Designing a nanobody against a Roseococcus lysozyme inhibitor domain

The target is a C-type lysozyme inhibitor domain-containing protein from an unclassified Roseococcus, and the sequence used may be just one domain of it. The binder is a nanobody of 115 residues.

Target sequence: MMKHVFAAMLVFGTASAAQAQQSCLGPDRLAVQYAQTRPGSGGTWNYVARIANSSMQPIRFDVRFQMVNAQPNRDIYSTQTLNSRTFREYILANGTAIVDGTRITGNTRLICR

Starting nanobody: QVQLQESGGGLVQAGGSLRLSCAASGSISSTLFTTWYRQAPGKQREWVATMFSTGITIYASSVEGRFTLSRDNAKNTVYLQMNSLKPEDTAVYYCNLDTMSAEYWGQGTQVTVSS

Computed backbone of the complex, before any changes:
């Protein structure tokens, strides 16, 4: 479980040629701790991520998620706030197949605000 | 580096329509998310609508059924068709492009809906 959080943080926290520096991301700050598929309604599947703020400060952020054959959850598209040392589970999308947590994490973008 | 320019804003009476354009200086085919935000005076910027690279669109509940996203990849342009406009739609509208590694913003276009 925790091993997927580290990989997701590296993907979203790495600097690129486009200078995508995100100061609120990291193992001591905002990160996906784990993600998994859970049962949804009507035989569908919910793609869920636990997002945690391990820092001493509140963090404001947006969550975005895209995956083929999945309907994004618009209810989380407003800016989120996580207080110091808290977490929340987010339903990112609903889809037709069970998807590994590593794929869910890899399709999750956290954006510092 | 992608540059974005919004256009199509203006003054319109309630019930009217406007089409906003967001023109990109480079290809938008690698964009994961194209999003419109808006900010009214004295308020925080709010999410309006998102188009995904798959073509799926989602809308804030306050605009669903009235606003429609579309894109023209040949012109590197995303459009927001706004129908049945209300005074509460008055805001500066911002276009946002996200590639998973970078986020780009336009300068905004003013929409004013008179009652």
């Amino acid at each position: 479980m925790m091993k997927h959080v580290f990989a997701a943080m590296l993907v979203f926290g790495t600097a690129s040629a486009a200078q995508a520096q995100q100061s609120c991301l990291g193992p001591d700050r905002l990160a996906v701790q784990y993600a998994q598929t859970r049962p949804g309604s009507g035989g569908t599947w919910n793609y869920v991520a636990r997002i945690a703020n391990s820092s001493m400060q509140p963090i404001r952020f947006d969550v975005r998620f895209q995956m083929v054959n999945a309907q994004p959850n618009r209810d989380i598209y407003s800016t989120q706030t996580l207080n110091s040392r808290t977490f929340r589970e987010y339903i990112l999308a609903n889809g037709t197949a069970i998807v590994d947590g590593t794929r869910i994490t890899g399709n999750t973008r956290l954006i510092c605000r | 580096q992608v540059q974005l320019q919004e256009s199509g804003g203006g003054l319109v009476q309630a019930g009217g329509s406007l089409r906003l354009s967001c023109a990109a200086s480079g290809s938008i085919s690698s964009t994961l998310f194209t999003t419109w935000y808006r900010q009214a005076p004295g308020k925080q910027r709010e999410w309006v609508a998102t188009m995904f690279s798959t073509g799926i669109t989602i809308y804030a509940s306050s605009v669903e059924g009235r606003f429609t996203l579309s894109r023209d990849n040949a012109k590197n342009t995303v459009y927001l068709q706004m129908n049945s406009l209300k005074p509460e739609d008055t805001a500066v509208y911002y276009c946002n492009l996200d590639t998973m590694s970078a986020e780009y913003w336009g300068q905004g276009t003013q929409v004013t809906v008179s009652s």

The site on the target spans strand residues R60, D62, R64, F65, Q66, P72, T108, R109 and I111, helix residues A17, Q21, R74, Y77, G106 and N107, and loop residue R113. Numbering runs sequentially along each chain and follows no antibody scheme. All structures and effects on binding described here come from computer prediction, not from laboratory measurement. Every substitution is in the nanobody, and each mutant is built on and compared with the running best, initially the starting sequence.

1. Q: What does D98N do in CDR3? A: It comes out far behind in the prediction. D98 lies against the target's R109 and forms a salt bridge with it. Asparagine is similar in size but uncharged, holds no lasting contact, and the nanobody docks differently. The negative charge is probably what secures this position.

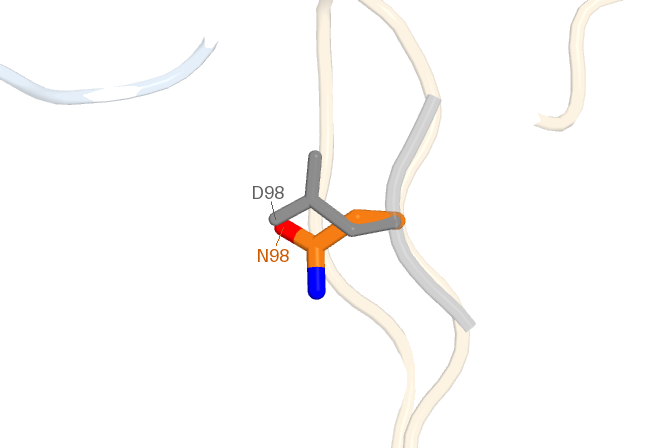
D98N with the old binder laid onto the new pose, the old side chain gray and the new one orange; target residues would be blue, but none is near enough to draw. In every panel, a dashed line is a polar contact in that particular model; the text follows the consensus of the predictions, so the two can differ.

2. Q: How does I56E in CDR2 fare? A: The predicted effect is strongly negative. I56 grazes the target's A70, Q71 and P72, while glutamate brushes only Q71. Elsewhere, binder Y37 and W105 gain contacts with target D62 and R113, but S53 loses its backbone hydrogen bond to target Q66, and M100 and A102 lift off target R109 and A18. A charge with no partner may unsettle the loop.

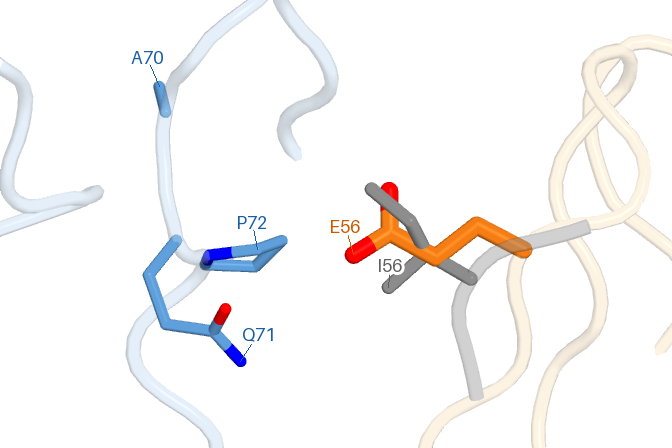
I56E beside target residues A70, Q71 and P72.

3. Q: What about T54L, also in CDR2? A: This mutant underperforms in silico. Threonine only skims the target's Q66, whereas leucine rests against Q66 and V68 and makes a backbone hydrogen bond to Q66. Binder Y37 also gains a hydrogen bond to target D62. These added contacts do not explain the decline.

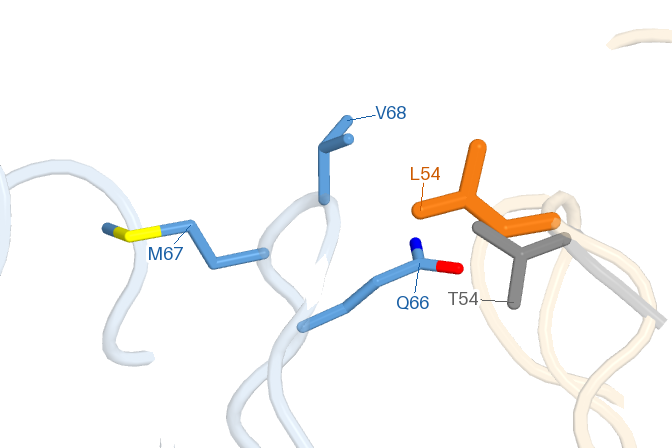
T54L with target residues Q66, M67 and V68.

4. Q: What happens with I56N in CDR2? A: It is predicted to be damaging, though less so than I56E. The light touch on target A70, Q71 and P72 disappears and the pose shifts. Binder Y37 bonds to target D62, but M100 loses its hold on target R109, as does A102 on target A18. With both polar replacements behind, the nonpolar isoleucine seems to help seat the loop.

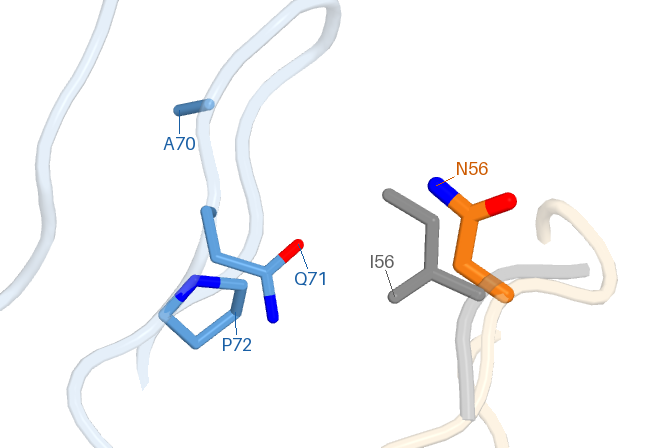
I56N near target residues A70, Q71 and P72.

5. Q: How does L32W in CDR1 compare? A: It comes out ahead in the prediction and becomes the running best. Leucine brushes the target's Q66, while tryptophan has no consistent contact in this model. The pose shifts, and binder A102 leaves target A18. The contacts offer no clear reason for the gain.

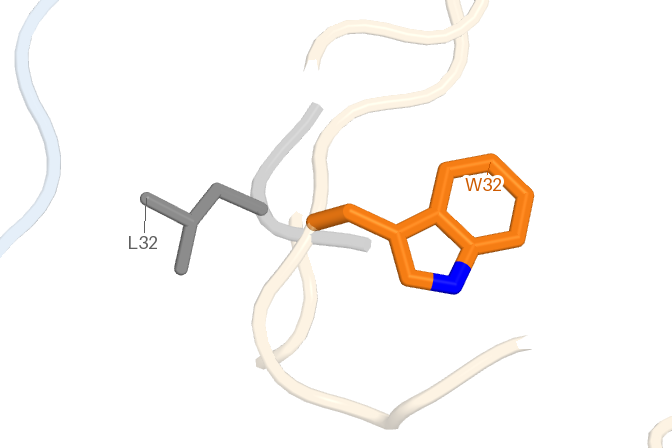
L32W with the old binder laid onto the new pose and no target residue near enough to draw.

6. Q: What does F33Q do next to W32? A: It is predicted to be severely damaging. F33 only grazes the target's Q66 in the running best, yet with glutamine the nanobody has no reliable placement. The ring may support CDR1 in a way that its light contact does not reveal.

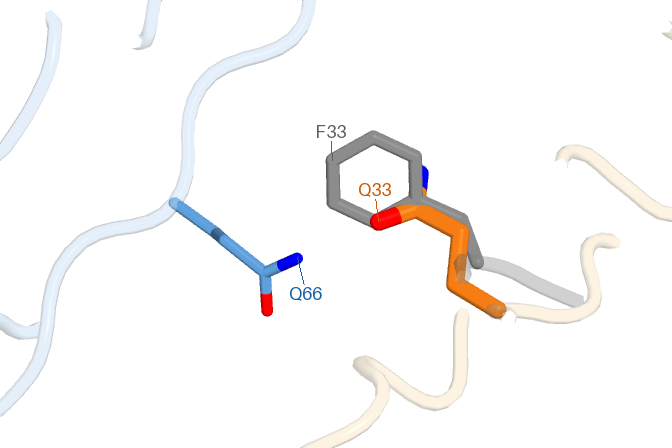
F33Q laid onto the earlier design's pose, with target Q66.

7. Q: What follows from M100F in CDR3? A: The mutant outperforms the running best in silico and replaces it. Methionine leans on the target's R109. Phenylalanine spreads across N107, T108 and R109 and makes a backbone hydrogen bond to R109. Its broad, rigid ring plausibly covers this patch better than a flexible methionine does.

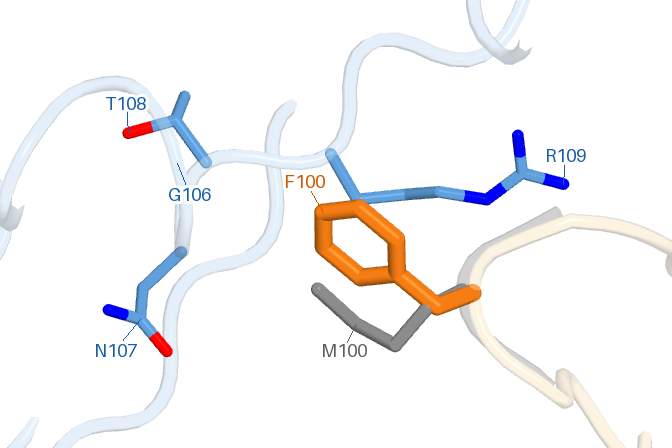
M100F with target residues G106, N107, T108 and R109.

8. Q: How do W32S, F33Y, D98N and S101Y fare together across CDR1 and CDR3? A: The predicted effect is heavily negative. In the running best, W32 now lies against target Q66 and N107, F33 covers target R64, F65, Q66 and R109, D98 pairs with R109, and S101 skims it. The mutant finds no dependable pose. D98N is a likely contributor, given its effect alone, but the others cannot be cleared.

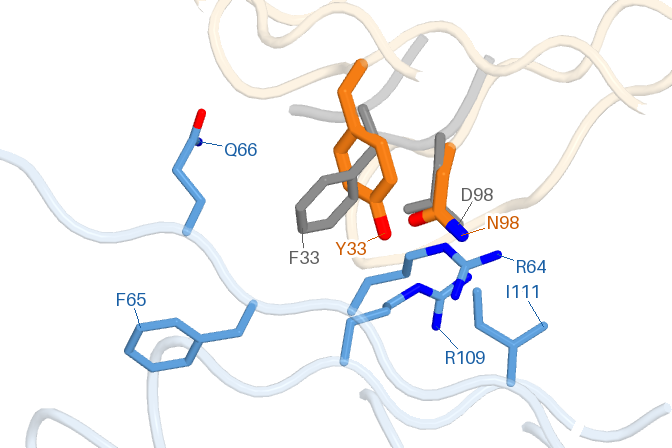
F33Y and D98N laid onto the earlier design's pose, with target R64, F65, Q66, R109 and I111.

9. Q: What about S53H and I56H in CDR2 with F100Y and S101T in CDR3? A: This mutant falls far behind in the prediction. H53 loses the serine's hydrogen bonds to target Q66, while H56 and T101 remain marginal contacts. Y100 keeps the hold on target R109 and bonds to the backbone of G106 and T108, but no longer rests on N107 and T108. Binder F52 and E103 also leave target Y77 and I111. A loosened CDR2 may be the cause, though no substitution is isolated.

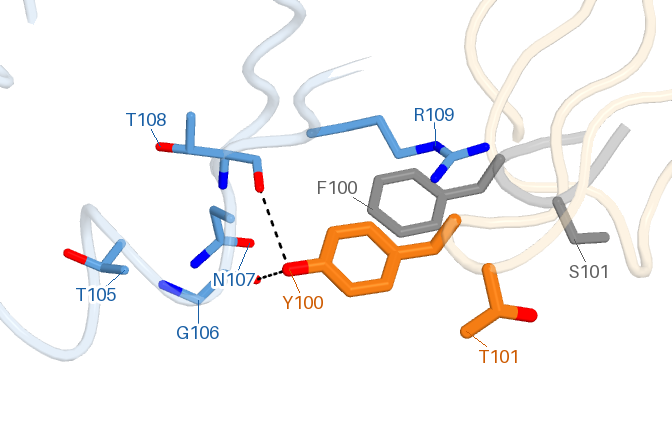
F100Y and S101T with target residues T105 through R109.

10. Q: What comes of T31V and F33Q in CDR1 with S101Y and Y104D in CDR3? A: The set is predicted to be advantageous, and all of it passes into the running best. Q33 trades the ring's packing for a hydrogen bond to the backbone of target F65, and binder W32 spreads onto target R64, F65 and R109, apparently taking over from F33. Y101 grazes target Q21 and R109, while positions 31 and 104 make no lasting contact before or after. No single substitution can take the credit, and since F33Q alone is damaging in an earlier background, its effect seems to depend on context.

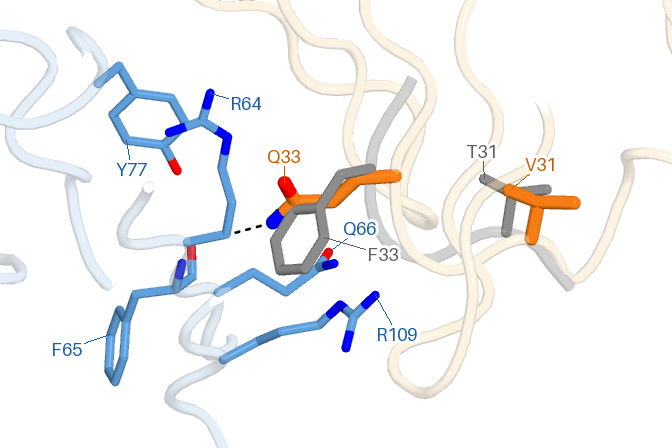
F33Q and T31V with target residues R64, F65, Q66, Y77 and R109.

11. Q: What does E103M do in CDR3? A: It underperforms badly in silico. Both side chains lie against the target's I111, but only glutamate forms a salt bridge with R113. Because the packing survives, the lost charge pair is the likely cause.

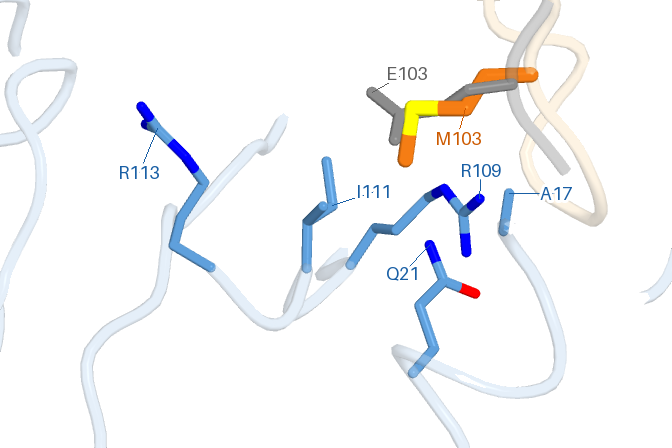
E103M with target residues including R109, I111 and R113.

12. Q: How does F52Y in CDR2 turn out? A: The prediction puts it far behind. F52 nestles against the target's Q66 and P72, whereas tyrosine holds no stable contact and the pose moves. The added hydroxyl may lack room or a bonding partner at this spot.

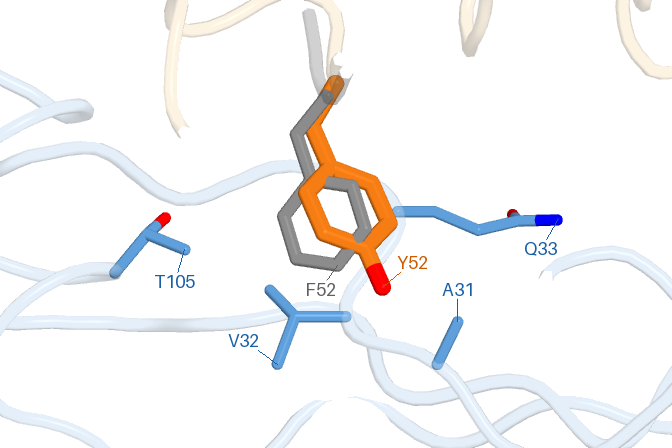
F52Y with the old binder laid onto the new pose, near the target's A31, V32, Q33 and T105.

13. Q: What is the effect of A102E in CDR3? A: It is predicted to be tolerated, and the running best stays. Alanine and glutamate alike only brush the target's R109, and no salt bridge forms. Being near an arginine does not appear to be enough for an acid to help.

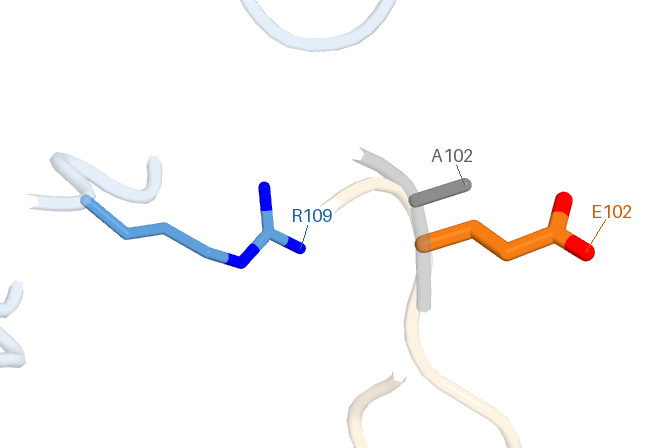
A102E beside target R109.

14. Q: And Y59I in CDR2? A: The predicted effect is neutral, so it is not kept. Both residues hydrogen bond to the target's R74 through their own backbone, which likely explains why the side chain can change.

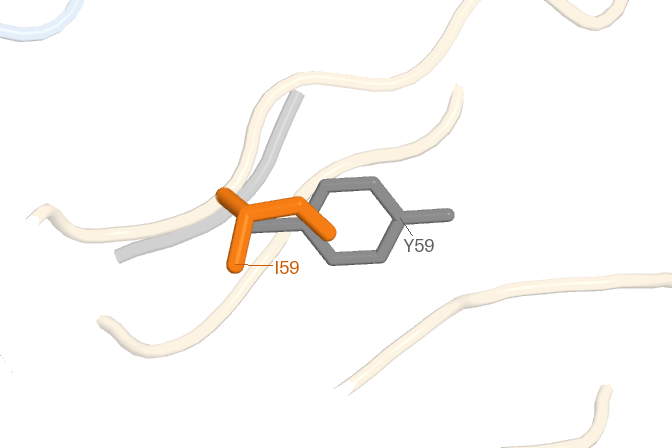
Y59I, with no target residue close enough to draw.

15. Q: What happens with D98Y in CDR3? A: The predicted effect is sharply negative. Tyrosine removes the charge that pairs with the target's R109 and adds bulk, and the model cannot place the nanobody with confidence. As with D98N, the result points to the salt bridge as an anchor.

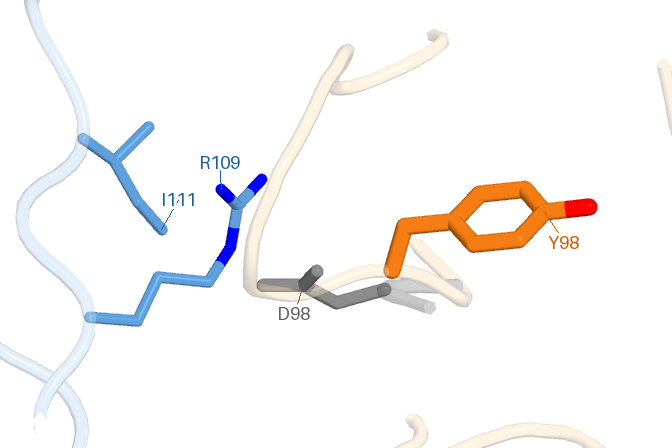
D98Y laid onto the earlier design's pose, with target R109 and I111.

16. Q: How does F100R in CDR3 compare? A: It comes out about level in the prediction, and F100 stays. Arginine gives up the ring's packing on target N107, T108 and R109, but keeps the backbone bond to R109 and reaches the backbone of G106. Binder Q33, N96 and D98 gain contacts with target R64, while W32 loses a backbone bond to target Q66 and T50 leaves target Y77. Gains and losses appear to cancel, so a ring is not the only option here.

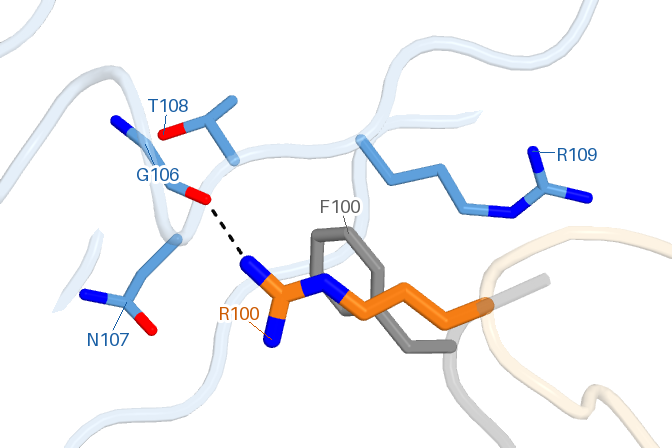
F100R with target residues G106, N107, T108 and R109.

17. Q: What does S53R do in CDR2? A: It is predicted to be tolerated, without displacing the running best. Serine bonds to the target's Q66 through both backbone and side chain, and arginine keeps only the backbone bond. That bond, which is missing from the mutant carrying H53, seems to be the more important one.

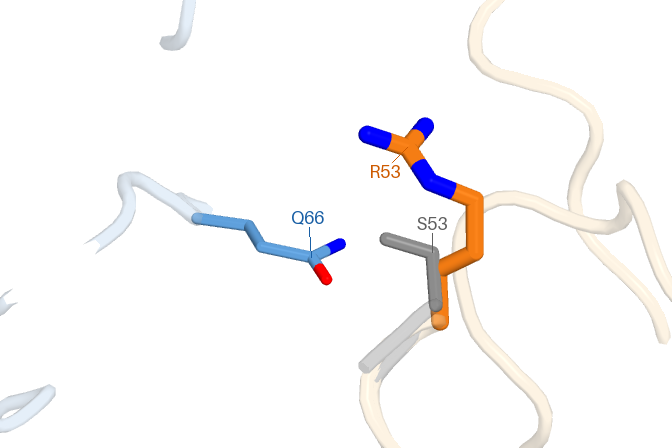
S53R beside target Q66.

18. Q: How does Q33E in CDR1 fare with D98W, F100E and A102D in CDR3? A: The combination is predicted to be highly damaging. It alters the residues that bond to target F65, pair with R109 and cover N107 and T108, and no trustworthy pose emerges. Losing D98 may be enough to explain this, although the substitutions cannot be separated. Acids added elsewhere do not rescue the mutant.

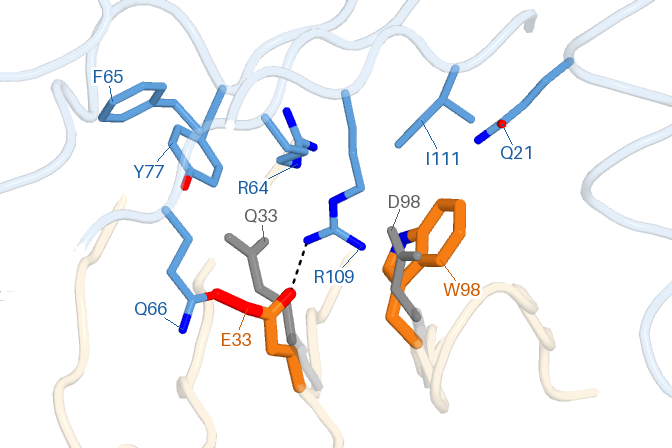
D98W and Q33E with target residues including R64, F65, Q66 and R109.

19. Q: What about T50S and S53A in CDR2 with D98E and F100Y in CDR3? A: This mutant underperforms by a wide margin in silico. E98 keeps the salt bridge to target R109 but not the close packing, S50 only skims target Y77, and A53 retains just the backbone bond to target Q66. The pose shifts, leaving Y100 grazing target L10, V11 and R109, while binder Q33 and E103 lose target F65 and I111. Blame cannot be assigned, but keeping the salt bridge is evidently not sufficient.

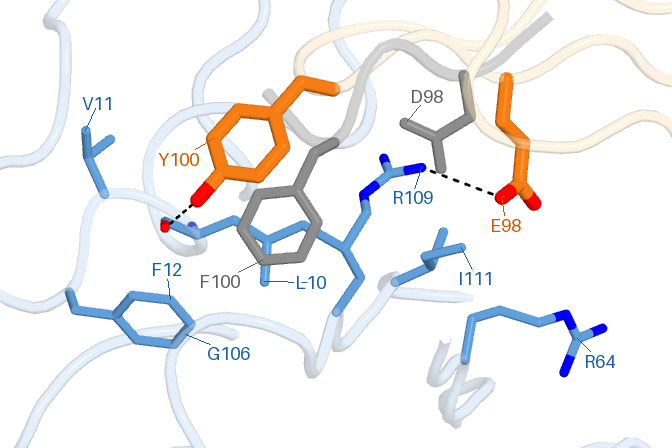
F100Y and D98E with target residues including L10, V11, R64 and R109.

The best design overall is mutant 10, which carries T31V, L32W, F33Q, M100F, S101Y and Y104D. It comes out far ahead of the starting nanobody in the prediction, with a confidently modelled interface.

Final nanobody: QVQLQESGGGLVQAGGSLRLSCAASGSISSVWQTTWYRQAPGKQREWVATMFSTGITIYASSVEGRFTLSRDNAKNTVYLQMNSLKPEDTAVYYCNLDTFYAEDWGQGTQVTVSS

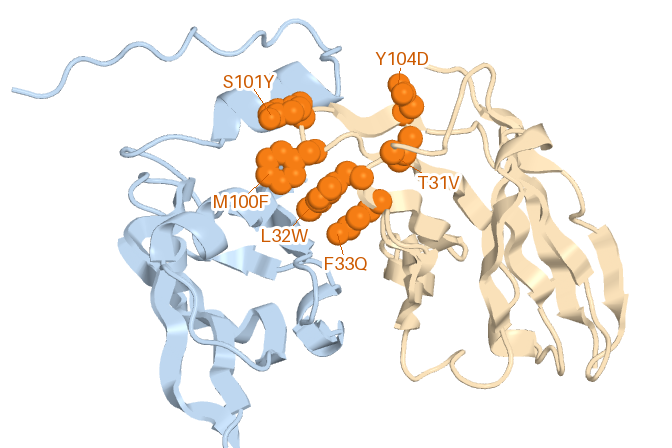
The whole final complex, with the target pale blue, the binder pale orange and the side chains that differ from the start as orange spheres.

For this target, the predictions favor acids placed where they can pair with its arginines: binder D98 with R109, and binder E103 with R113. They favor a large side chain at binder position 100 that keeps the backbone bond to target R109, either phenylalanine or, about equally, arginine. In CDR1 they favor W32 lying across target R64, F65, Q66 and R109, with Q33 supported only alongside its companion substitutions. In CDR2 they favor F52 against target Q66 and P72, a backbone bond from position 53 to Q66, and a nonpolar I56. Binder W47 and I58 against target R74 and Y77, and the salt bridge from binder E64 to R74, also contribute to the modelled interface but are untested.

Binder positions 53, 59 and 102 accept some change without predicted gain. The predictions argue against removing the charge at 98 or 103, adding a hydroxyl to F52, putting leucine at 54, or placing glutamate or asparagine at 56.